Q: The target is a YchJ family protein from Psychrosphaera, possibly just one domain of it.

Target sequence: MLCFCKSGESFSNCCEALLSGKTPADTCEQLMRSRFSAFASGNTSYLLATSSVDLAKSLTQQELIETCDTFSFVHLDVLNHDQDTVEFIAHLLLGDQHHQIHERSHFIKQNGNWKYDTGELSDTPIIKLNRNDLCPCQSGKKFKKCHSV

Starting minibinder: QKKKIKIPMDIYLVLIALYKKYMENDKDYANFSKLAKKLLKKEGAEDNKDELIEQFEEFMEERFKKKKKKKK

Folding the sequences together gives this model.
């Protein structure tokens, strides 16, 4: 199966080793892609483990579980990255609402491992999808044939 | 100039999920407000948390609520 993070690689060749804990992320982009895959698959333990100490203290696992149940994480566009930041647009569905999370994320190392710390969110509109609109997952299918409820 | 919100994506998504859970059908404003303030207090928001929550509530209310009866 293709990776949730939309890198174009298979899951087994992309995020699977990171999510399973076999390999740490080598770059901020790898970490960000793996965290998107964790959201998409409901791996909330990975989200907590890859959060900075301060961010992890702000969250509970139950809050993340409910978040993963609320949204479908359907596409990811990485726009830019450097050594400790990644800018991306994550495409989420909540029912027929298309949410775009546009963030410039900041990462830090804690005990030698990359952690997501914070970010700056841009204001983006929420778009109501009609059944015949193309699905934001970019499969090329209409919403009604793809992620429509 | 476009405003940017300095809140991690994880926190932002939790807020939307809380809003949907407690506010979508006008059921529990007090619980939403209480939980949102608790979450933002832990995050250490620099600005007035009450003001940020009010802005977030107005933003979500416009997008999630059905239109109320028209005034004549």
């Amino acid at each position: 199966m293709l990776c949730f993070c939309k890198s174009g690689e298979s899951f087994s060749n992309c995020c699977e080793a990171l999510l399973s804990g076999k390999t740490p992320a080598d770059t901020c982009e790898q970490l960000m892609r793996s965290r998107f895959s964790a959201f998409a698959s409901g791996n909330t333990s990975y989200l907590l483990a890859t959060s900075s100490v301060d961010l992890a203290k702000s969250l509970t696992q139950q809050e993340l579980i409910e978040t993963c149940d609320t949204f479908s994480f359907v596409h990811l566009d990485v726009l830019n990255h450097d050594q400790d930041t990644v800018e991306f647009i994550a495409h989420l569905l909540l029912g027929d609402q298309h949410h775009q999370i546009h963030e410039r994320s900041h990462f830090i190392k804690q005990n030698g491992n990359w952690k997501y710390d914070t970010g700056e969110l841009s204001d983006t509109p929420i778009i109501k999808l009609n059944r015949n609109d193309l699905c934001p997952c970019q499969s090329g299918k209409k919403f009604k044939k793809c992620h429509s409820v | 100039q476009k405003k940017k919100i300095k809140i991690p994506m994880d926190i932002y998504l939790v807020l939307i999920a809380l809003y949907k859970k407690y506010m979508e059908n006008d059921k529990d404003y007090a619980n939403f407000s209480k939980l949102a303030k608790k979450l933002l207090k832990k995050e250490g928001a620099e600005d007035n948390k009450d003001e940020l929550i009010e802005q977030f509530e107005e933003f979500m209310e416009e997008r999630f609520k059905k239109k109320k009866k028209k005034k004549k």

A: Every structure and binding outcome here is computed, and none is measured.

Q: Binder Ile5 makes a backbone hydrogen bond with target Leu121, while binder Lys27 has no lasting contact. Hypothetically, would Ile5Leu + Lys27Glu make binding worse or better?

A: Neither, by prediction, so the starting design remains the current lead. Leu5 keeps the bond, plausibly because it needs no particular side chain, and Glu27 stays off the target.

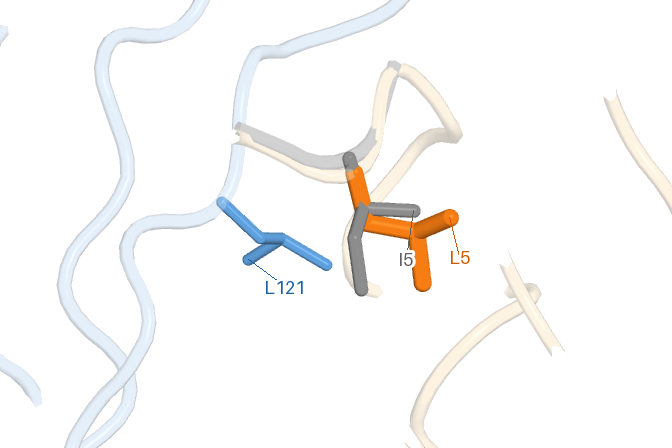
Ile5Leu beside target Leu121, with the old side chain gray, the new one orange and target residues blue. Dashes in these pictures mark polar contacts in a single prediction; the text counts only contacts that most of the models share.

Q: Binder Pro8, just before helix 1, rests against target Leu55, Tyr116 and Thr118. Does Pro8Leu compromise binding?

A: Yes, severely, in the prediction. The mutant has no reliable placement on the target. Proline's compact ring probably fits this spot and steadies the entry to the helix in a way leucine cannot.

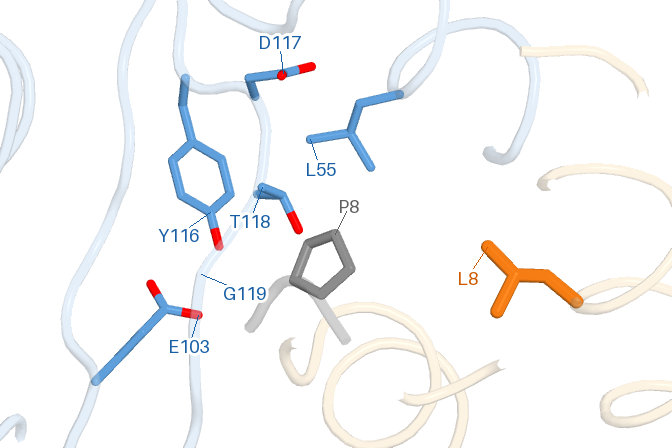
Pro8Leu overlaid on the earlier pose, near target Leu55, Tyr116 and Thr118.

Q: Binder Lys6 grazes target Gly119 and Glu120, and binder Tyr12 lies against target Ile101 and Leu121. I'm curious whether Lys6Tyr + Tyr12Met holds the target more firmly.

A: No, about as firmly, as modelled. Tyr6 leans on target Glu120, while Met12 keeps Leu121 but loses Ile101. A flexible nonpolar chain seems an adequate substitute for the ring, though the paired swaps could offset each other.

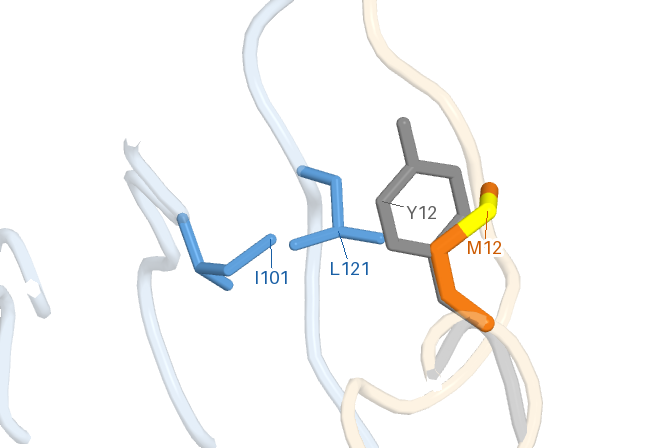
Tyr12Met beside target Ile101 and Leu121.

Q: Lys70, in the binder's tail, has no steady partner. Does the binder bind better with Lys70Gln?

A: No, predicted binding is about the same. Gln70 finds no partner either, so this charge appears dispensable.

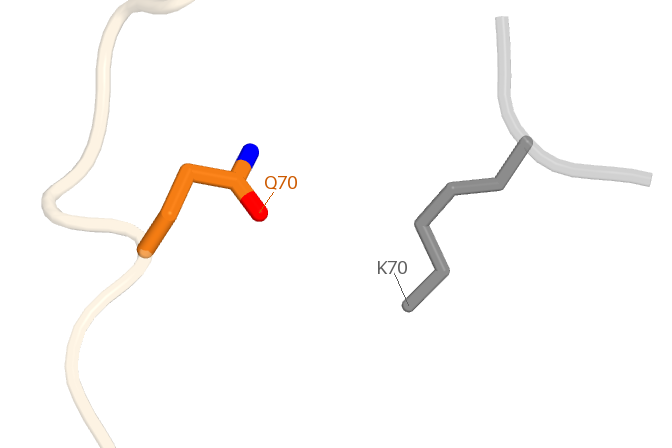
Lys70Gln, with the old binder overlaid on the new pose and no target residue close enough to draw.

Q: In binder helix 1, Tyr12 touches target Ile101 and Leu121, and Ile16 touches target Phe71. Is Tyr12Arg + Ile16Tyr a gain-of-affinity change?

A: No, predicted affinity falls, and no dependable pose emerges. Arginine's charge may suit these nonpolar neighbours poorly, or tyrosine's hydroxyl may be hard to accommodate. The pair doesn't separate those possibilities.

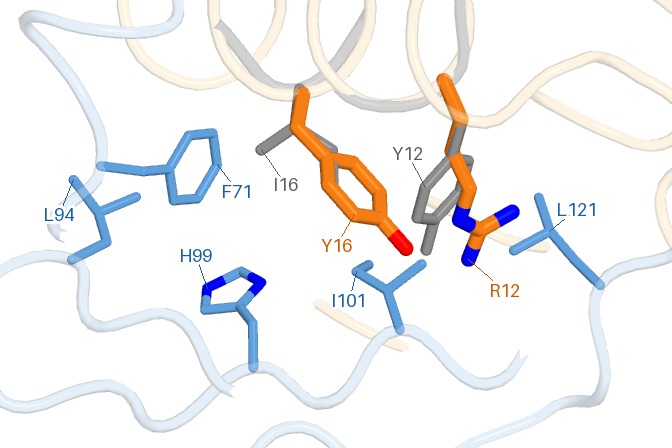
Tyr12Arg + Ile16Tyr near target Phe71, Leu94, His99, Ile101 and Leu121.

Q: Binder Ile16 still sits against target Phe71. Would Ile16Phe alone make binding worse or better?

A: Neither, as computed. Phe16 touches target Phe71 and also His99, but other contacts slip, including binder Leu13 with target Phe39 and binder Ala17 with target Thr70. There seems to be room for a ring, with no net benefit.

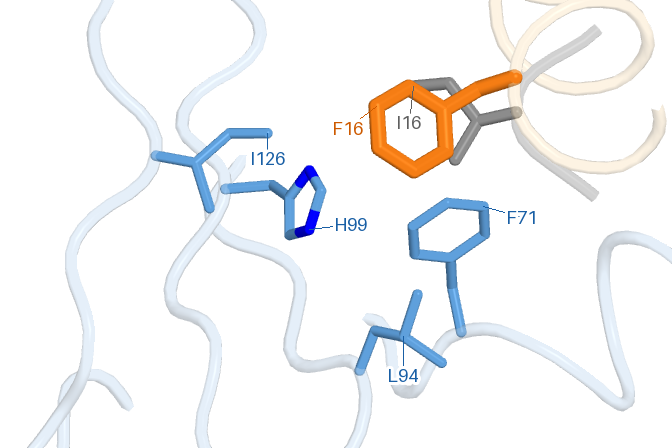
Ile16Phe near target Phe71, Leu94 and His99.

Q: Binder Lys6 skims target Gly119 and Glu120, and Glu43, in binder helix 2, skims target Leu55 and Ser58. Does Lys6Asn + Glu43Asn compromise binding?

A: No, it is predicted to match the current lead. Asn6 remains peripheral. Asn43 forms a hydrogen bond to target Ser58 while binder Lys42 loses its backbone bond to that serine, perhaps an even trade.

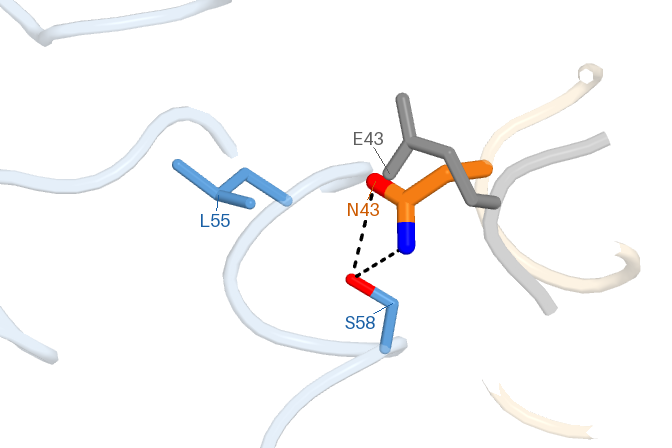
Glu43Asn beside target Leu55 and Ser58.

Q: Binder Glu43 only brushes target Leu55 and Ser58, while Arg63, in binder helix 3, presses on target Ile126. Is the target held more firmly with Glu43Ala + Arg63Ala?

A: Yes, more firmly, by prediction, and this mutant becomes the current lead. Ala43 grazes target Ser58, Ala63 still meets Ile126, and binder Lys3 gains a backbone bond with target Asp123, though some other contacts lapse. Shedding long charged chains beside nonpolar residues may help, but neither swap can be credited alone.

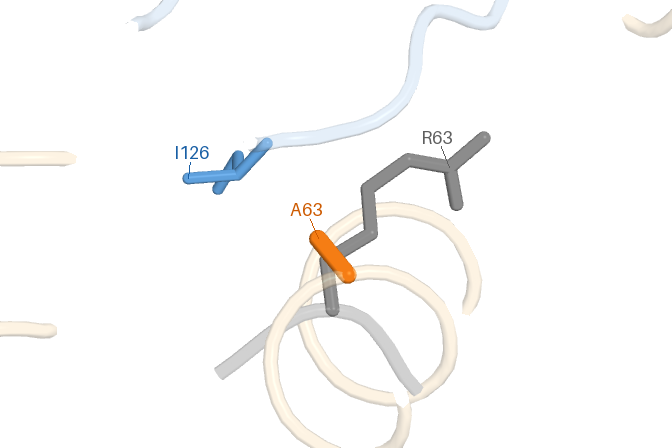
Arg63Ala beside target Ile126, with the old binder overlaid on the new pose.

Q: Binder Ile11 nestles against target Leu55 and Leu59, and binder Ala43 lightly touches target Ser58. Does the binder bind better with Ile11Arg + Ala43Leu?

A: No, about the same in the model. Arg11 keeps both target leucines and hydrogen-bonds to Ser58, while Leu43 has no steady contact. Arginine's hydrocarbon stem probably stands in for isoleucine, leaving its tip free for a polar partner.

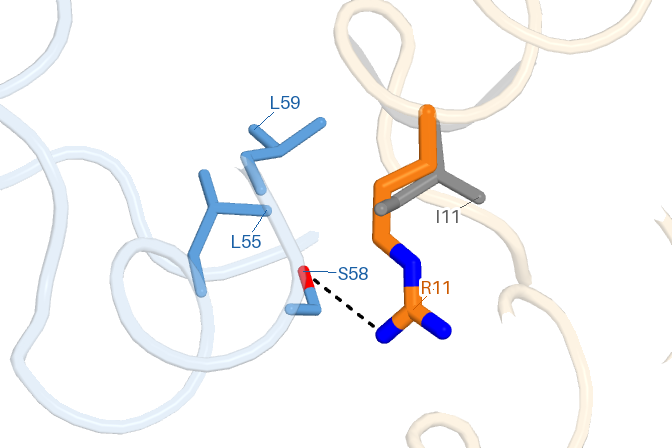
Ile11Arg near target Leu55, Ser58 and Leu59.

Q: Binder Lys3 bonds backbone to backbone with target Asp123. Binder Asp10 forms a salt bridge with target Arg35 and touches Phe39 and Leu59. Does Lys3Arg + Asp10Lys bring a gain in affinity?

A: No, predicted affinity drops sharply, and the binder's placement becomes uncertain. The likelier cause is Lys10, which would replace attraction to target Arg35 with repulsion. Lys3Arg preserves its charge, although its effect isn't isolated.

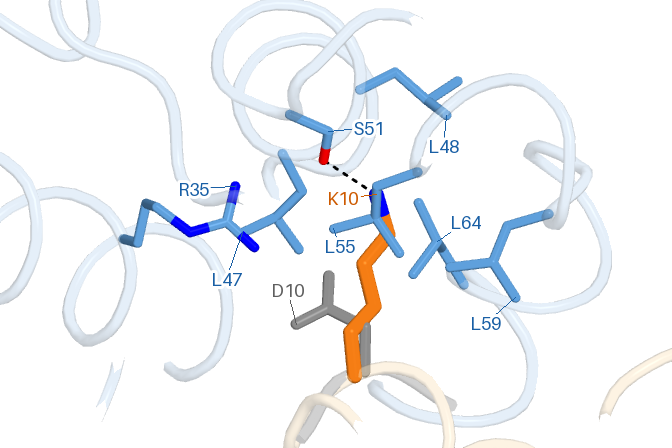
Asp10Lys near target Arg35, Leu55 and Leu59.

Q: In the current lead, binder Ile5 both packs against target Leu121 and bonds to its backbone. Hypothetically, would Ile5Phe make binding worse or better?

A: Better, as predicted, and it is carried forward. Phe5 itself only grazes target Leu121 in this model. Elsewhere, binder Asp10, Ile16 and Ala17 pick up target Tyr116, His99 and Thr70, respectively. The ring may shift how helix 1 settles, but its own contacts don't explain the gain.

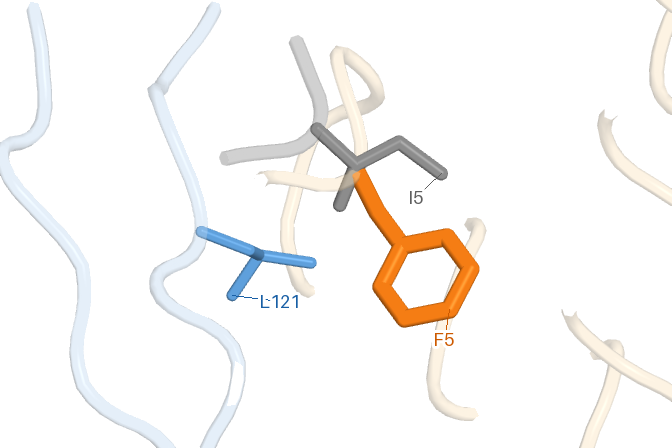
Ile5Phe beside target Leu121.

Q: Binder Lys42 rests on target Ser58, and Phe59, in binder helix 3, on target Ile126. Does Lys42Arg + Phe59Leu compromise binding?

A: No, it's a predicted improvement, and both swaps join the current lead. Arg42 stays against target Ser58, hydrogen-bonds to its backbone and forms a salt bridge with target Glu63. Leu59 retains Ile126. Arginine's broad, charged tip can serve several partners at once, a plausible explanation, though Leu59 may contribute too.

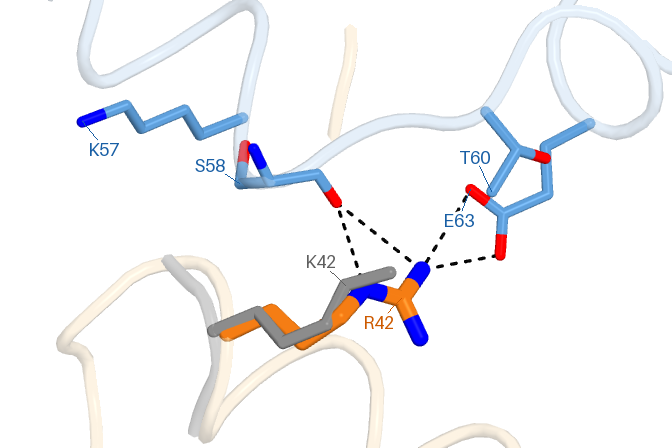
Lys42Arg near target Ser58 and Glu63.

Q: Binder Lys6 and Glu62 have no persistent target contact at this point. I'm curious whether Lys6Gln + Glu62Asp leaves the target bound more firmly.

A: No, just as firmly, by prediction. Neither new side chain engages the target, which probably explains the indifference.

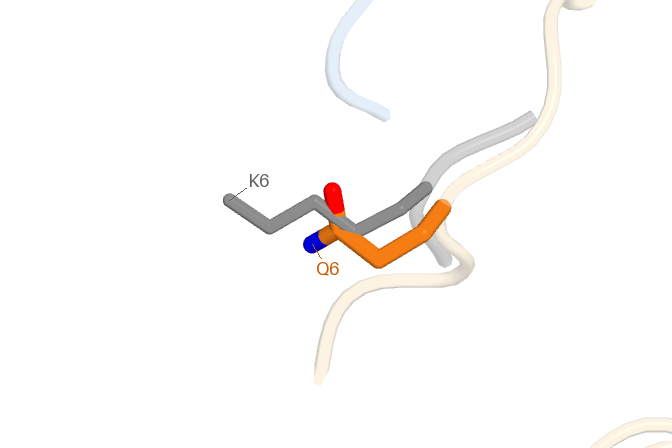
Lys6Gln, with no target residue near enough to draw.

Q: Binder Ala63 touches target Ile126, and its backbone hydrogen-bonds to target Gln97. Does the binder bind better with Ala63Glu?

A: No, it is predicted to bind worse. Glu63 on the binder still touches target Ile126 but loses the Gln97 bond. Binder Leu59, Phe64 and Lys65 also lose their contacts with target Ile126, Leu94 and Lys128, respectively. A larger, charged residue may unsettle helix 3, consistent with the earlier gain when alanine replaced arginine alongside Glu43Ala.

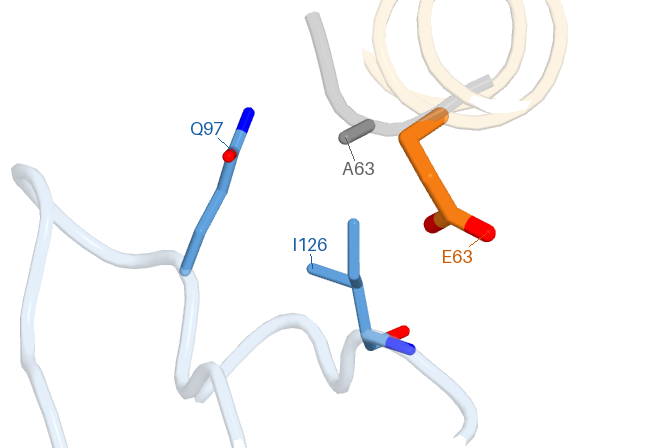
Ala63Glu beside target Gln97 and Ile126.

Q: Binder Lys6 remains without a steady partner. Is Lys6Leu a gain-of-affinity substitution?

A: No, computed affinity is essentially unchanged. Leu6 stays clear of the target, though binder Lys3 and Phe5 pick up target Asp123. Like the other swaps here, it suggests a permissive position.

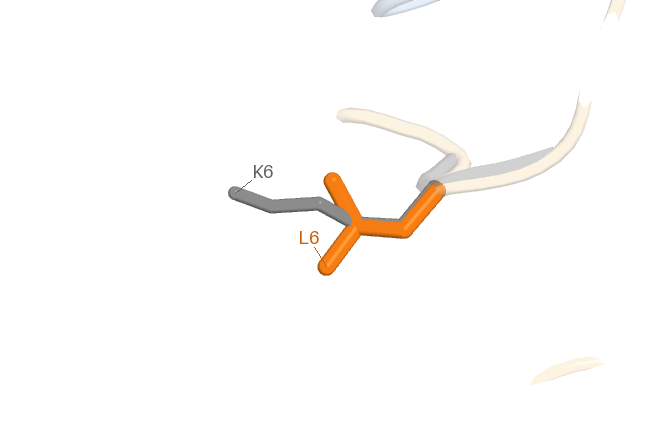
Lys6Leu, with no target residue within drawing range.

Q: Binder Met9 sits among target Phe39, Phe88 and Ile101, with its backbone bonded to target Glu103 and Tyr116. Binder Ile16 touches target Phe71 and His99. Would Met9Ser + Ile16Leu make binding worse or better?

A: Worse, according to the prediction. Ser9 keeps the backbone bonds and adds side-chain hydrogen bonds to the same partners, but gives up the nonpolar packing. Leu16 retains its neighbours. That points to the lost methionine, without proving it: extra hydrogen bonds apparently don't repay a vacated hydrophobic pocket.

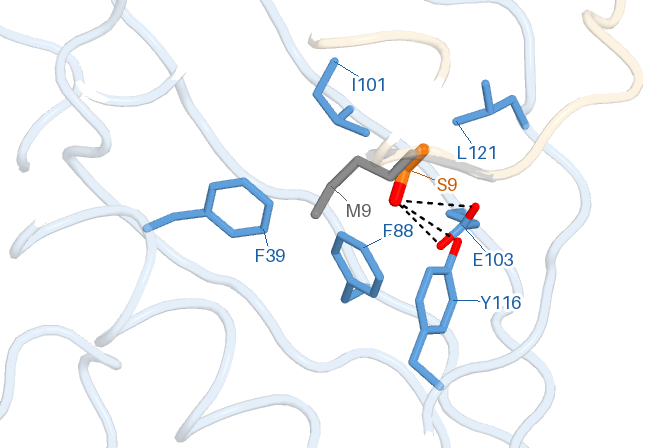
Met9Ser among target Phe39, Phe88, Ile101, Glu103 and Tyr116.

Q: Binder Tyr12 contacts target Ile101 and Leu121. Binder Leu13 is surrounded by target Phe39, Thr67, Phe71, Phe73, Leu92 and Ile101. Does Tyr12Arg + Leu13Ala compromise binding?

A: Yes, predicted binding suffers. Arg12 keeps only target Leu121, and Ala13 just brushes Thr67 and Phe71. Alanine probably leaves a cavity, but Arg12 also appears in the earlier weakened pair, so either swap could be responsible.

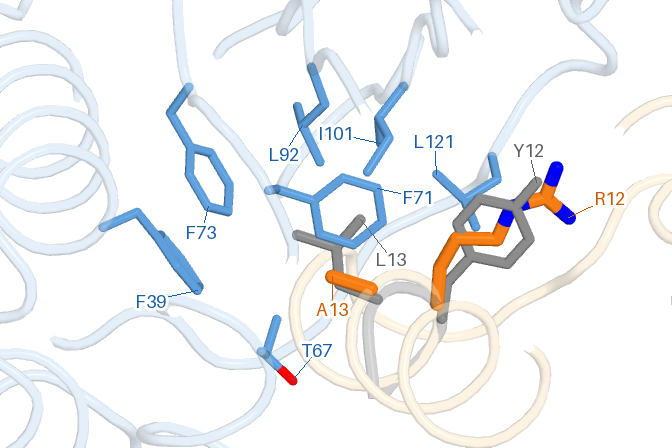
Tyr12Arg + Leu13Ala near target Phe39, Phe71, Phe73, Leu92, Ile101 and Leu121.

Q: Which design comes out best overall?

A: The one carrying Ile5Phe + Lys42Arg + Glu43Ala + Phe59Leu + Arg63Ala. It is predicted to bind far better than the start, with a confidently modelled interface.

Final sequence: QKKKFKIPMDIYLVLIALYKKYMENDKDYANFSKLAKKLLKRAGAEDNKDELIEQFEELMEEAFKKKKKKKK

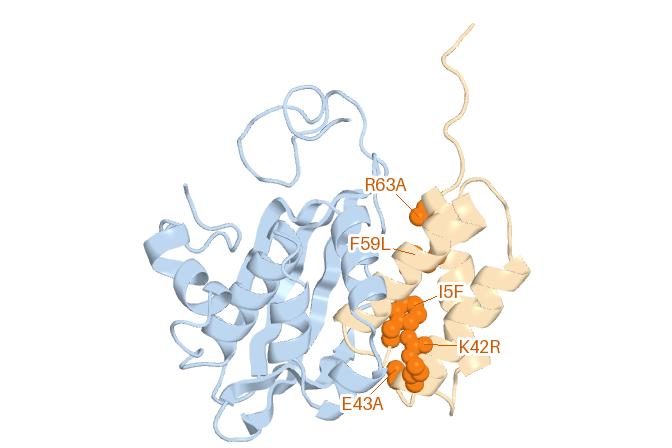
The final complex, with the target pale blue, the binder pale orange and side chains that differ from the start as orange spheres.

Q: What does this target want from a binder?

A: The predictions favor a hydrophobic anchor around binder helix 1. Pro8 fits against target Leu55, Tyr116 and Thr118, while Met9 and Leu13 fill the nonpolar surface around target Phe39 and Ile101. Binder positions 12 and 16 suit nonpolar or aromatic side chains such as tyrosine and isoleucine, with some latitude.

Charge pairing flanks that core: binder Asp10 with target Arg35, binder Arg42 with target Glu63, and binder Lys21, never varied, with target Glu66. The predictions also favor phenylalanine at binder position 5, beside target Leu121, and a small residue at 63, which joins binder Leu59 against target Ile126. Binder positions 6, 27, 43, 62 and 70 appear tolerant.

They argue most directly against leucine at binder position 8 and glutamate at 63. On the evidence of paired swaps, they also discourage positive charge at 10 or 12 and shrinking the side chains at 9 or 13.